# Fitting a minibinder to a bacterial N-acetyltransferase

A protein surface that mixes oily side chains, charges and exposed backbone poses a chemical problem. Covering the oily parts is favorable, but any polar group buried along with them loses its water and needs another partner. This site on a bacterial N-acetyltransferase presents such a mixture to an 87-residue helical minibinder.

Target sequence: MRMRKPPPLTSDSMSNPSSGHPVVLNEDKRRFEANVDGSLAVAEFIKTKDKLILTHTEVPPALSGKGIASLLAKTALQYARSSGLRVMPLCPFMAGYMARHPEWESLLVPGINVA

Starting binder: QRLEERIERLFDALERKLKEDGLYAPEIAQFLRAMRREGGTPREYAERFRRFYELVIIPNFDPRDPEGRRAREFFAAAIASFRRLAQ

In silico complex, binder last:
Amino acid sequence: MRMRKPPPLTSDSMSNPSSGHPVVLNEDKRRFEANVDGSLAVAEFIKTKDKLILTHTEVPPALSGKGIASLLAKTALQYARSSGLRVMPLCPFMAGYMARHPEWESLLVPGINVA
Amino acid sequence: QRLEERIERLFDALERKLKEDGLYAPEIAQFLRAMRREGGTPREYAERFRRFYELVIIPNFDPRDPEGRRAREFFAAAIASFRRLAQ
């Protein structure tokens, strides 16, 4: 089950329309959103001209264990890569995600260590 | 438990000072709210504030502008306060 016709910033590069719940970029609230069966999971950020600062990730208990937090993380990192932004994972979940997924290491702001 | 109360009081004071200093940049308010929700030790807070200061405040808030100077002073004081709590 997935939302169709995502906002312009949620193109195929932002989410995978063939396999999962869509993630929507909400620029006004500065967060990525996954709405699953009426429950909303979010990954909040602060964006500067050259950085995406991942500040808070929240998944309601009803969505626990469904991989939603990882989906938000992947979407946020794909967004940063396609947007030319370096990533600062201030949120512990996001720091842990990047530590477990070293393919994203090159996106880290220089000097930042998640290990 | 008492440390948690001291942390909450420090965040209350930081939010009051933010308003008093007229620091209306939404990224600063958002950062404070996010840090408050994440929780952490005073040492972890000091490090997160220091990194935000270096990566966001310094590049985007010119010290020659009054607001830029106030933003830099706000974060320097916040970092020092969390470091004192960590001692």

The structures and binding effects described here are all computed, and it would take experiments to confirm them. Each round makes one replacement in the incumbent, the best design so far, and compares the variant with it.

## Helix 2 and the scaffold

Q: In round 1, what does Arg37Val do? The binder's Arg37, on helix 2, forms a salt bridge with target Glu44 and rests against target His56.

A: It is predicted to weaken binding and is dropped. Valine still touches His56, but it cannot pair with Glu44, which probably explains the cost.

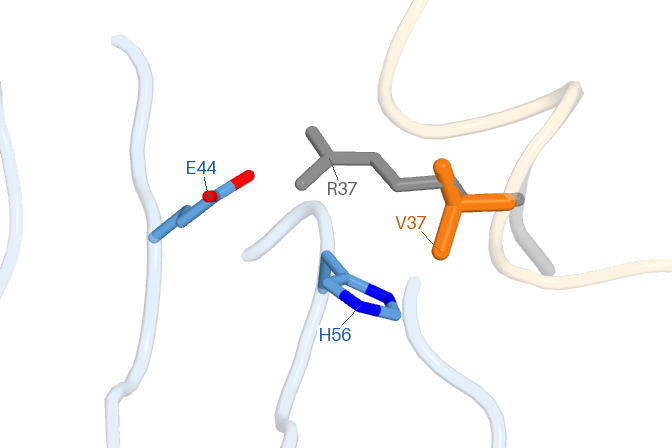
Arg37Val beside target Glu44 and His56, with the old side chain in gray, the new one in orange and target residues in blue. Each close-up shows one of several predicted models, with close polar atoms joined by dashes; the description keeps to bonds found in a majority of the models.

Q: Round 2 makes Leu18Ala in binder helix 1, where the leucine has no lasting contact with the target. Does it matter?

A: Predicted binding is essentially unchanged, and Leu18 stays. Alanine does not engage the target either, and the fold seems to tolerate the smaller side chain.

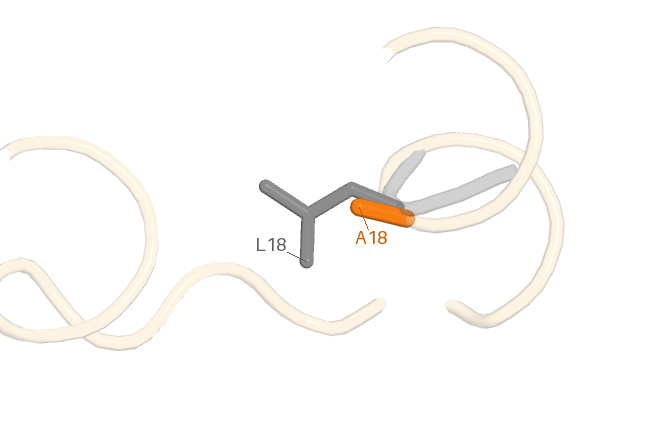
Leu18Ala, with no target residue near enough to draw.

Q: The binder's Met35, on helix 2, lies against target Leu90. How does Met35Phe fare in round 3?

A: It underperforms badly in silico and is rejected. The model cannot place this variant reliably on the target. Perhaps a rigid ring does not fit where flexible methionine does.

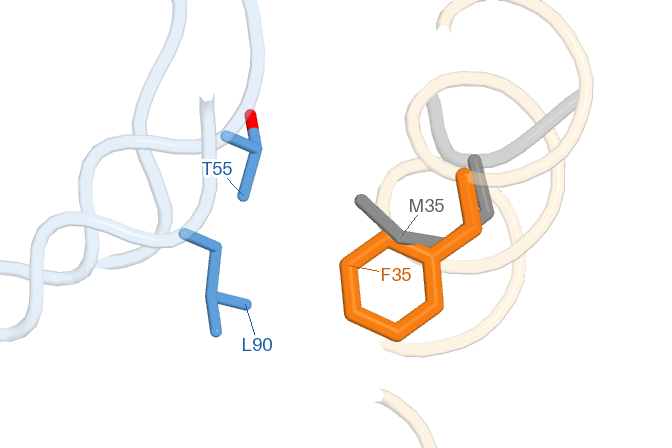
Met35Phe with target Thr55 and Leu90.

## The face of helix 3

Q: What follows from Phe52Ser in round 4, given that the binder's phenylalanine contacts target Ile46?

A: Binding becomes far less likely, by the model, so Phe52 remains. No dependable complex emerges. Small, polar serine plausibly leaves a gap in the hydrophobic packing.

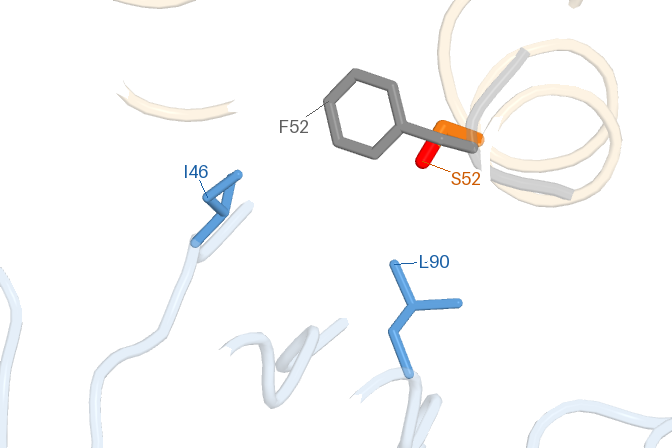
Phe52Ser, superimposed on the incumbent's pose, with target Ile46 and Leu90.

Q: The binder's Arg48 only grazes target Leu90 and Pro92. What happens with Arg48Trp in round 5?

A: Predicted binding weakens sharply, and the starting design stands. The variant's position on the target is uncertain, so contacts offer no explanation, though the bulky ring may be hard to accommodate.

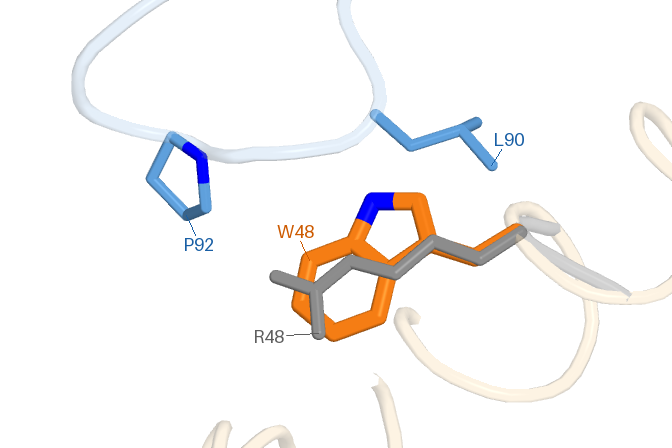
Arg48Trp, superimposed on the incumbent's pose, with target Leu90 and Pro92.

## Around target Met88 and Leu90

Q: Round 6 returns to the binder's Met35 and its contact with target Leu90. What does Met35Gln do?

A: It is predicted to strengthen binding greatly and joins the incumbent. Gln35 hydrogen-bonds to the backbone of target Thr55, while binder Arg51 and Phe52 settle against Leu90. Glutamine has roughly methionine's reach, and its amide likely satisfies backbone that methionine leaves unpaired.

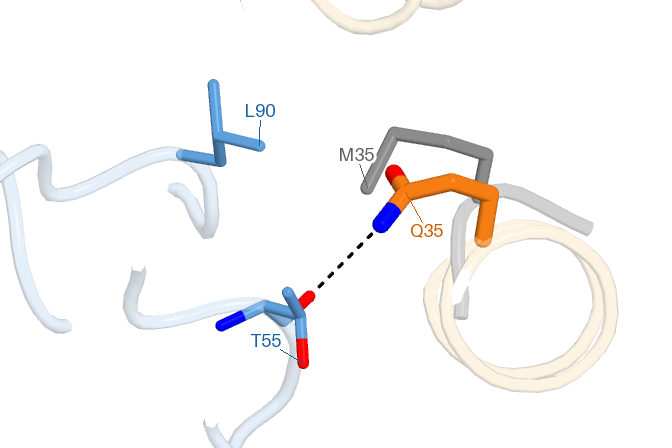
Met35Gln with target Thr55 and Leu90.

Q: On helix 3, the binder's Leu55 leans on target Lys51 and Met88. How does Leu55His compare in round 7?

A: It performs about equally in silico and is not adopted. His55 makes a backbone hydrogen bond to Lys51 and touches target Met88, Val109 and Ile112, but binder Val56 loses target Thr48. The gains and losses may cancel.

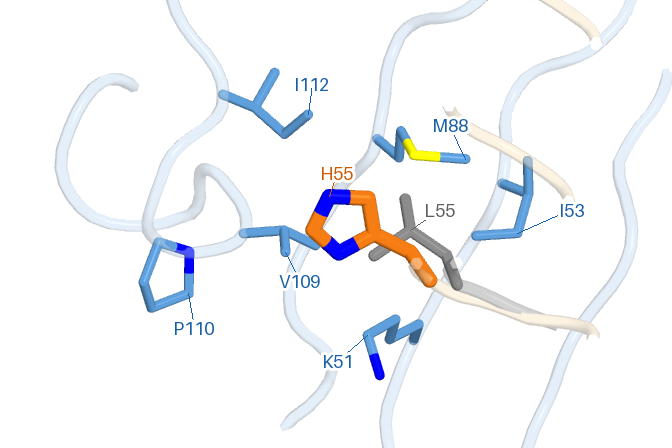
Leu55His among target Lys51, Met88, Val109 and Ile112.

Q: In the incumbent, Arg48 now sits against target Leu90. What comes of Arg48Val in round 8?

A: The variant is much less likely to bind, by the model, and is discarded. Val48 makes no sustained target contact. Binder Glu38 loses its packing with target His56 and Cys91, although binder Leu55 gains target Val109 and Ile112. Taken with the tryptophan result, this suggests a need for arginine's flexible length or its charge.

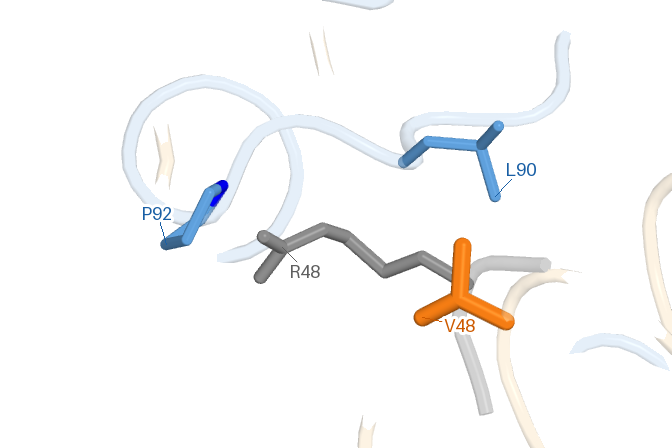
Arg48Val with target Leu90 and Pro92.

## From target His56 to Lys51

Q: The binder's Glu38, on helix 2, hydrogen-bonds to target His56 and nestles against it and target Cys91 and Pro92. What does round 9's Glu38Asn bring?

A: It outperforms the incumbent in silico and is carried forward. Asn38 keeps the His56 hydrogen bond and the Cys91 and Pro92 contacts, and adds hydrogen bonds to the backbone of target Thr55 and Leu90. Binder Gln35 now bonds to Leu90's backbone too. A short amide that both donates and accepts hydrogen bonds appears to suit this spot.

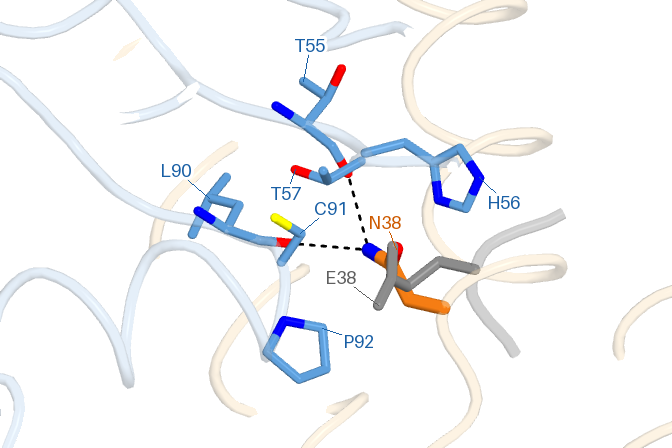
Glu38Asn among target Thr55, His56, Leu90, Cys91 and Pro92.

Q: Round 10 repeats Leu55His, with the binder's leucine now touching target Lys51, Met88 and Val109. What is the result?

A: This time it is predicted to strengthen binding, and His55 is kept. It retains those neighbors and adds a backbone hydrogen bond to Lys51. The background differs from round 7 only by Asn38. Binder Val56 has already lost target Thr48 with that replacement, so histidine may no longer carry that cost.

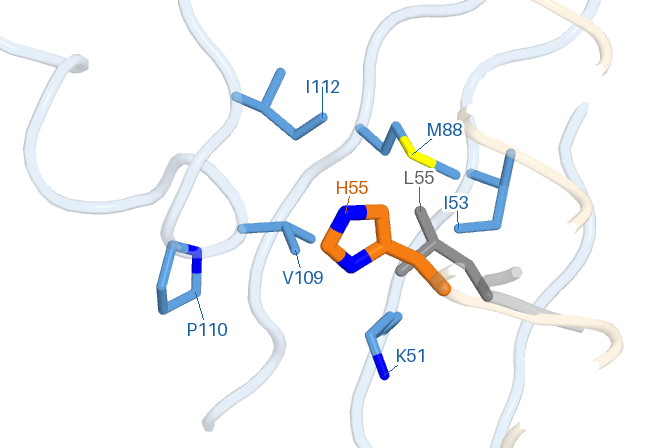
Leu55His with target Lys51, Met88, Val109 and Ile112.

## Helix 2 along target Glu44, His56 and Leu90

Q: Round 11 tries Arg37Lys where the binder's arginine pairs with target Glu44 and touches target His56. How does lysine do?

A: The model finds little difference, so Arg37 is retained. Lysine preserves both interactions. Alongside the valine result, this points to positive charge on a long side chain as the useful feature.

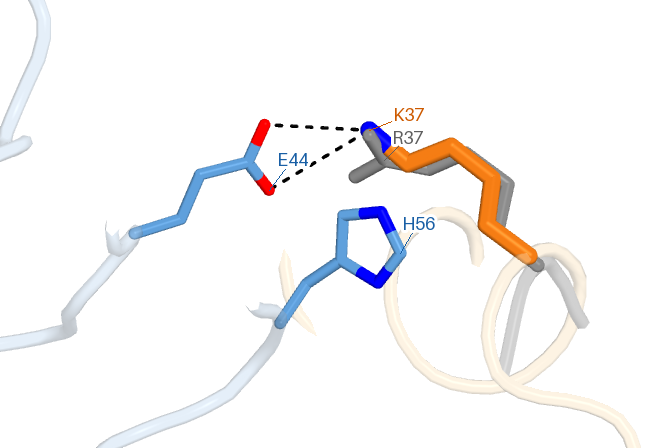
Arg37Lys with target Glu44 and His56.

Q: The binder's Asn38 hydrogen-bonds to target His56 and the backbone of target Thr55 and Leu90. What does Asn38His do in round 12?

A: It underperforms by a wide margin in silico and is set aside. His38 keeps the Thr55 bond but loses the others, and binder Gln35 lets go of Leu90's backbone. The ring probably cannot reproduce the amide's geometry.

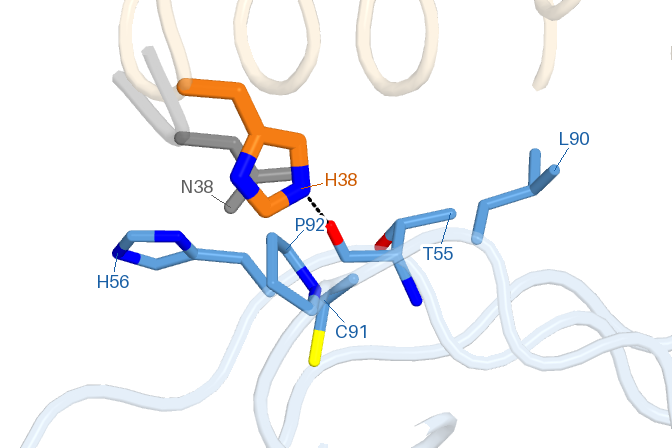
Asn38His among target Thr55, His56, Leu90, Cys91 and Pro92.

Q: What about Asn38Asp in round 13, which puts an acid in place of the amide linking target Thr55, His56 and Leu90?

A: A large loss of binding is predicted, leaving Asn38 in place. Asp38 engages only His56, and binder Gln35 again loses its Leu90 bond. Aspartate has nearly asparagine's shape, so its charge and inability to donate hydrogen bonds are the likely causes.

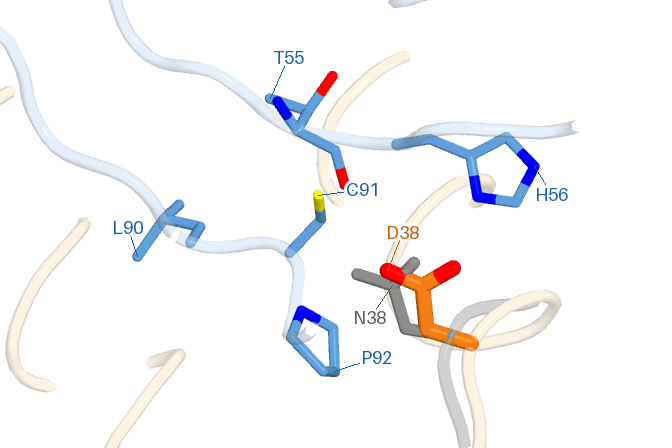
Asn38Asp among target Thr55, His56, Leu90, Cys91 and Pro92.

Q: The binder's Gln35 hydrogen-bonds to the backbone of target Leu90. How does Gln35Arg fare in round 14?

A: By the model, it is far less likely to bind, and it is rejected. No trustworthy bound arrangement appears. Like phenylalanine, arginine may be too large here, and burying its charge could add a penalty.

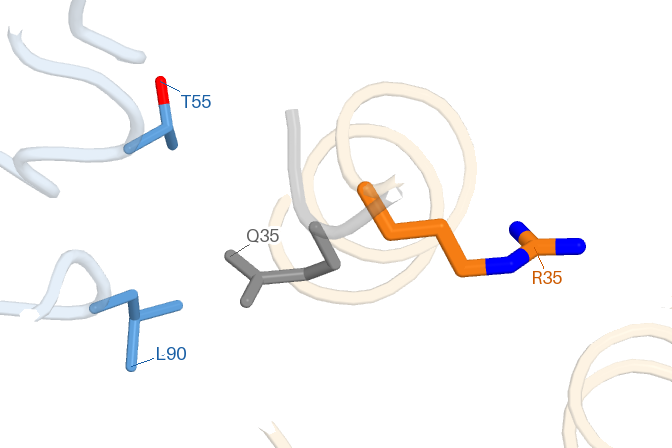
Gln35Arg with target Thr55 and Leu90.

Q: Round 15 shortens the same side chain, the one bonded to target Leu90. What is the effect of Gln35Ser?

A: It is predicted to weaken binding and is not kept. Ser35 has no persistent target contact, and binder Asn38 loses its Leu90 bond and its contact with target Cys91. Serine is polar but presumably too short.

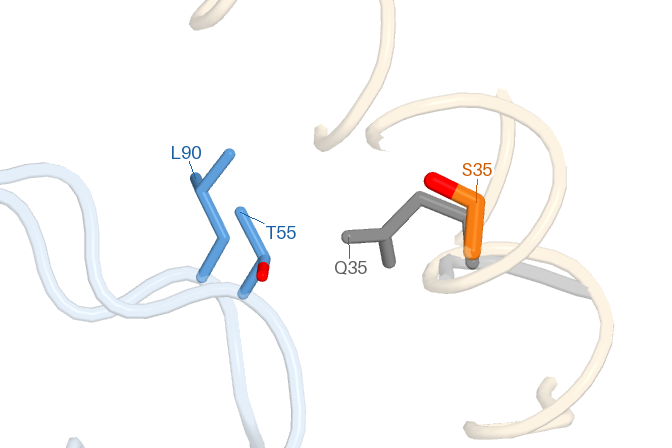
Gln35Ser with target Thr55 and Leu90.

Q: In round 16, Gln35Leu exchanges that partner of target Leu90 for a hydrocarbon side chain. What happens?

A: Leucine underperforms in silico, so glutamine stays. Leu35 finds no stable hold on the target, and binder Asn38 loses the same interactions as with serine. This suggests that Gln35 also helps position Asn38.

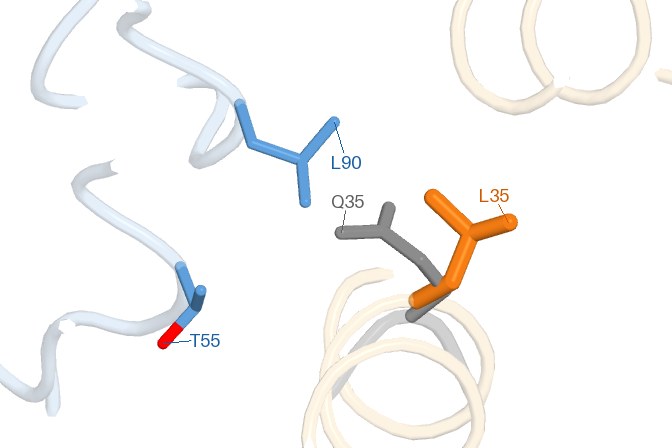
Gln35Leu with target Thr55 and Leu90.

## The whole interface

The best design carries Met35Gln, Glu38Asn and Leu55His, and is predicted to bind far more strongly than the start, with a confidently modelled interface.

Final binder: QRLEERIERLFDALERKLKEDGLYAPEIAQFLRAQRRNGGTPREYAERFRRFYEHVIIPNFDPRDPEGRRAREFFAAAIASFRRLAQ

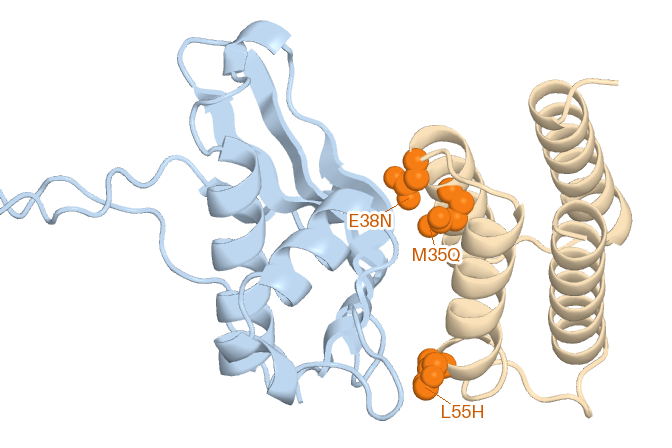
The final complex, with the target in pale blue, the binder in pale orange and side chains that differ from the start as orange spheres.

The predictions favor neutral amides that reach the target's backbone around Thr55 and Leu90: glutamine at binder position 35 and asparagine at 38. They also favor arginine or lysine at 37 opposite target Glu44, arginine at 48, and phenylalanine at 52 against target Ile46, Ile53 and Leu90. Histidine at 55 helps once Asn38 is present. Binder Glu27, Gln30, Phe31, Ala34, Arg51 and Val56 complete the modelled interface, but their preferences are untested.

By the same predictions, a binder should avoid bulky, very short or purely oily side chains at 35, acids or histidine at 38, valine at 37, valine or tryptophan at 48, and serine at 52.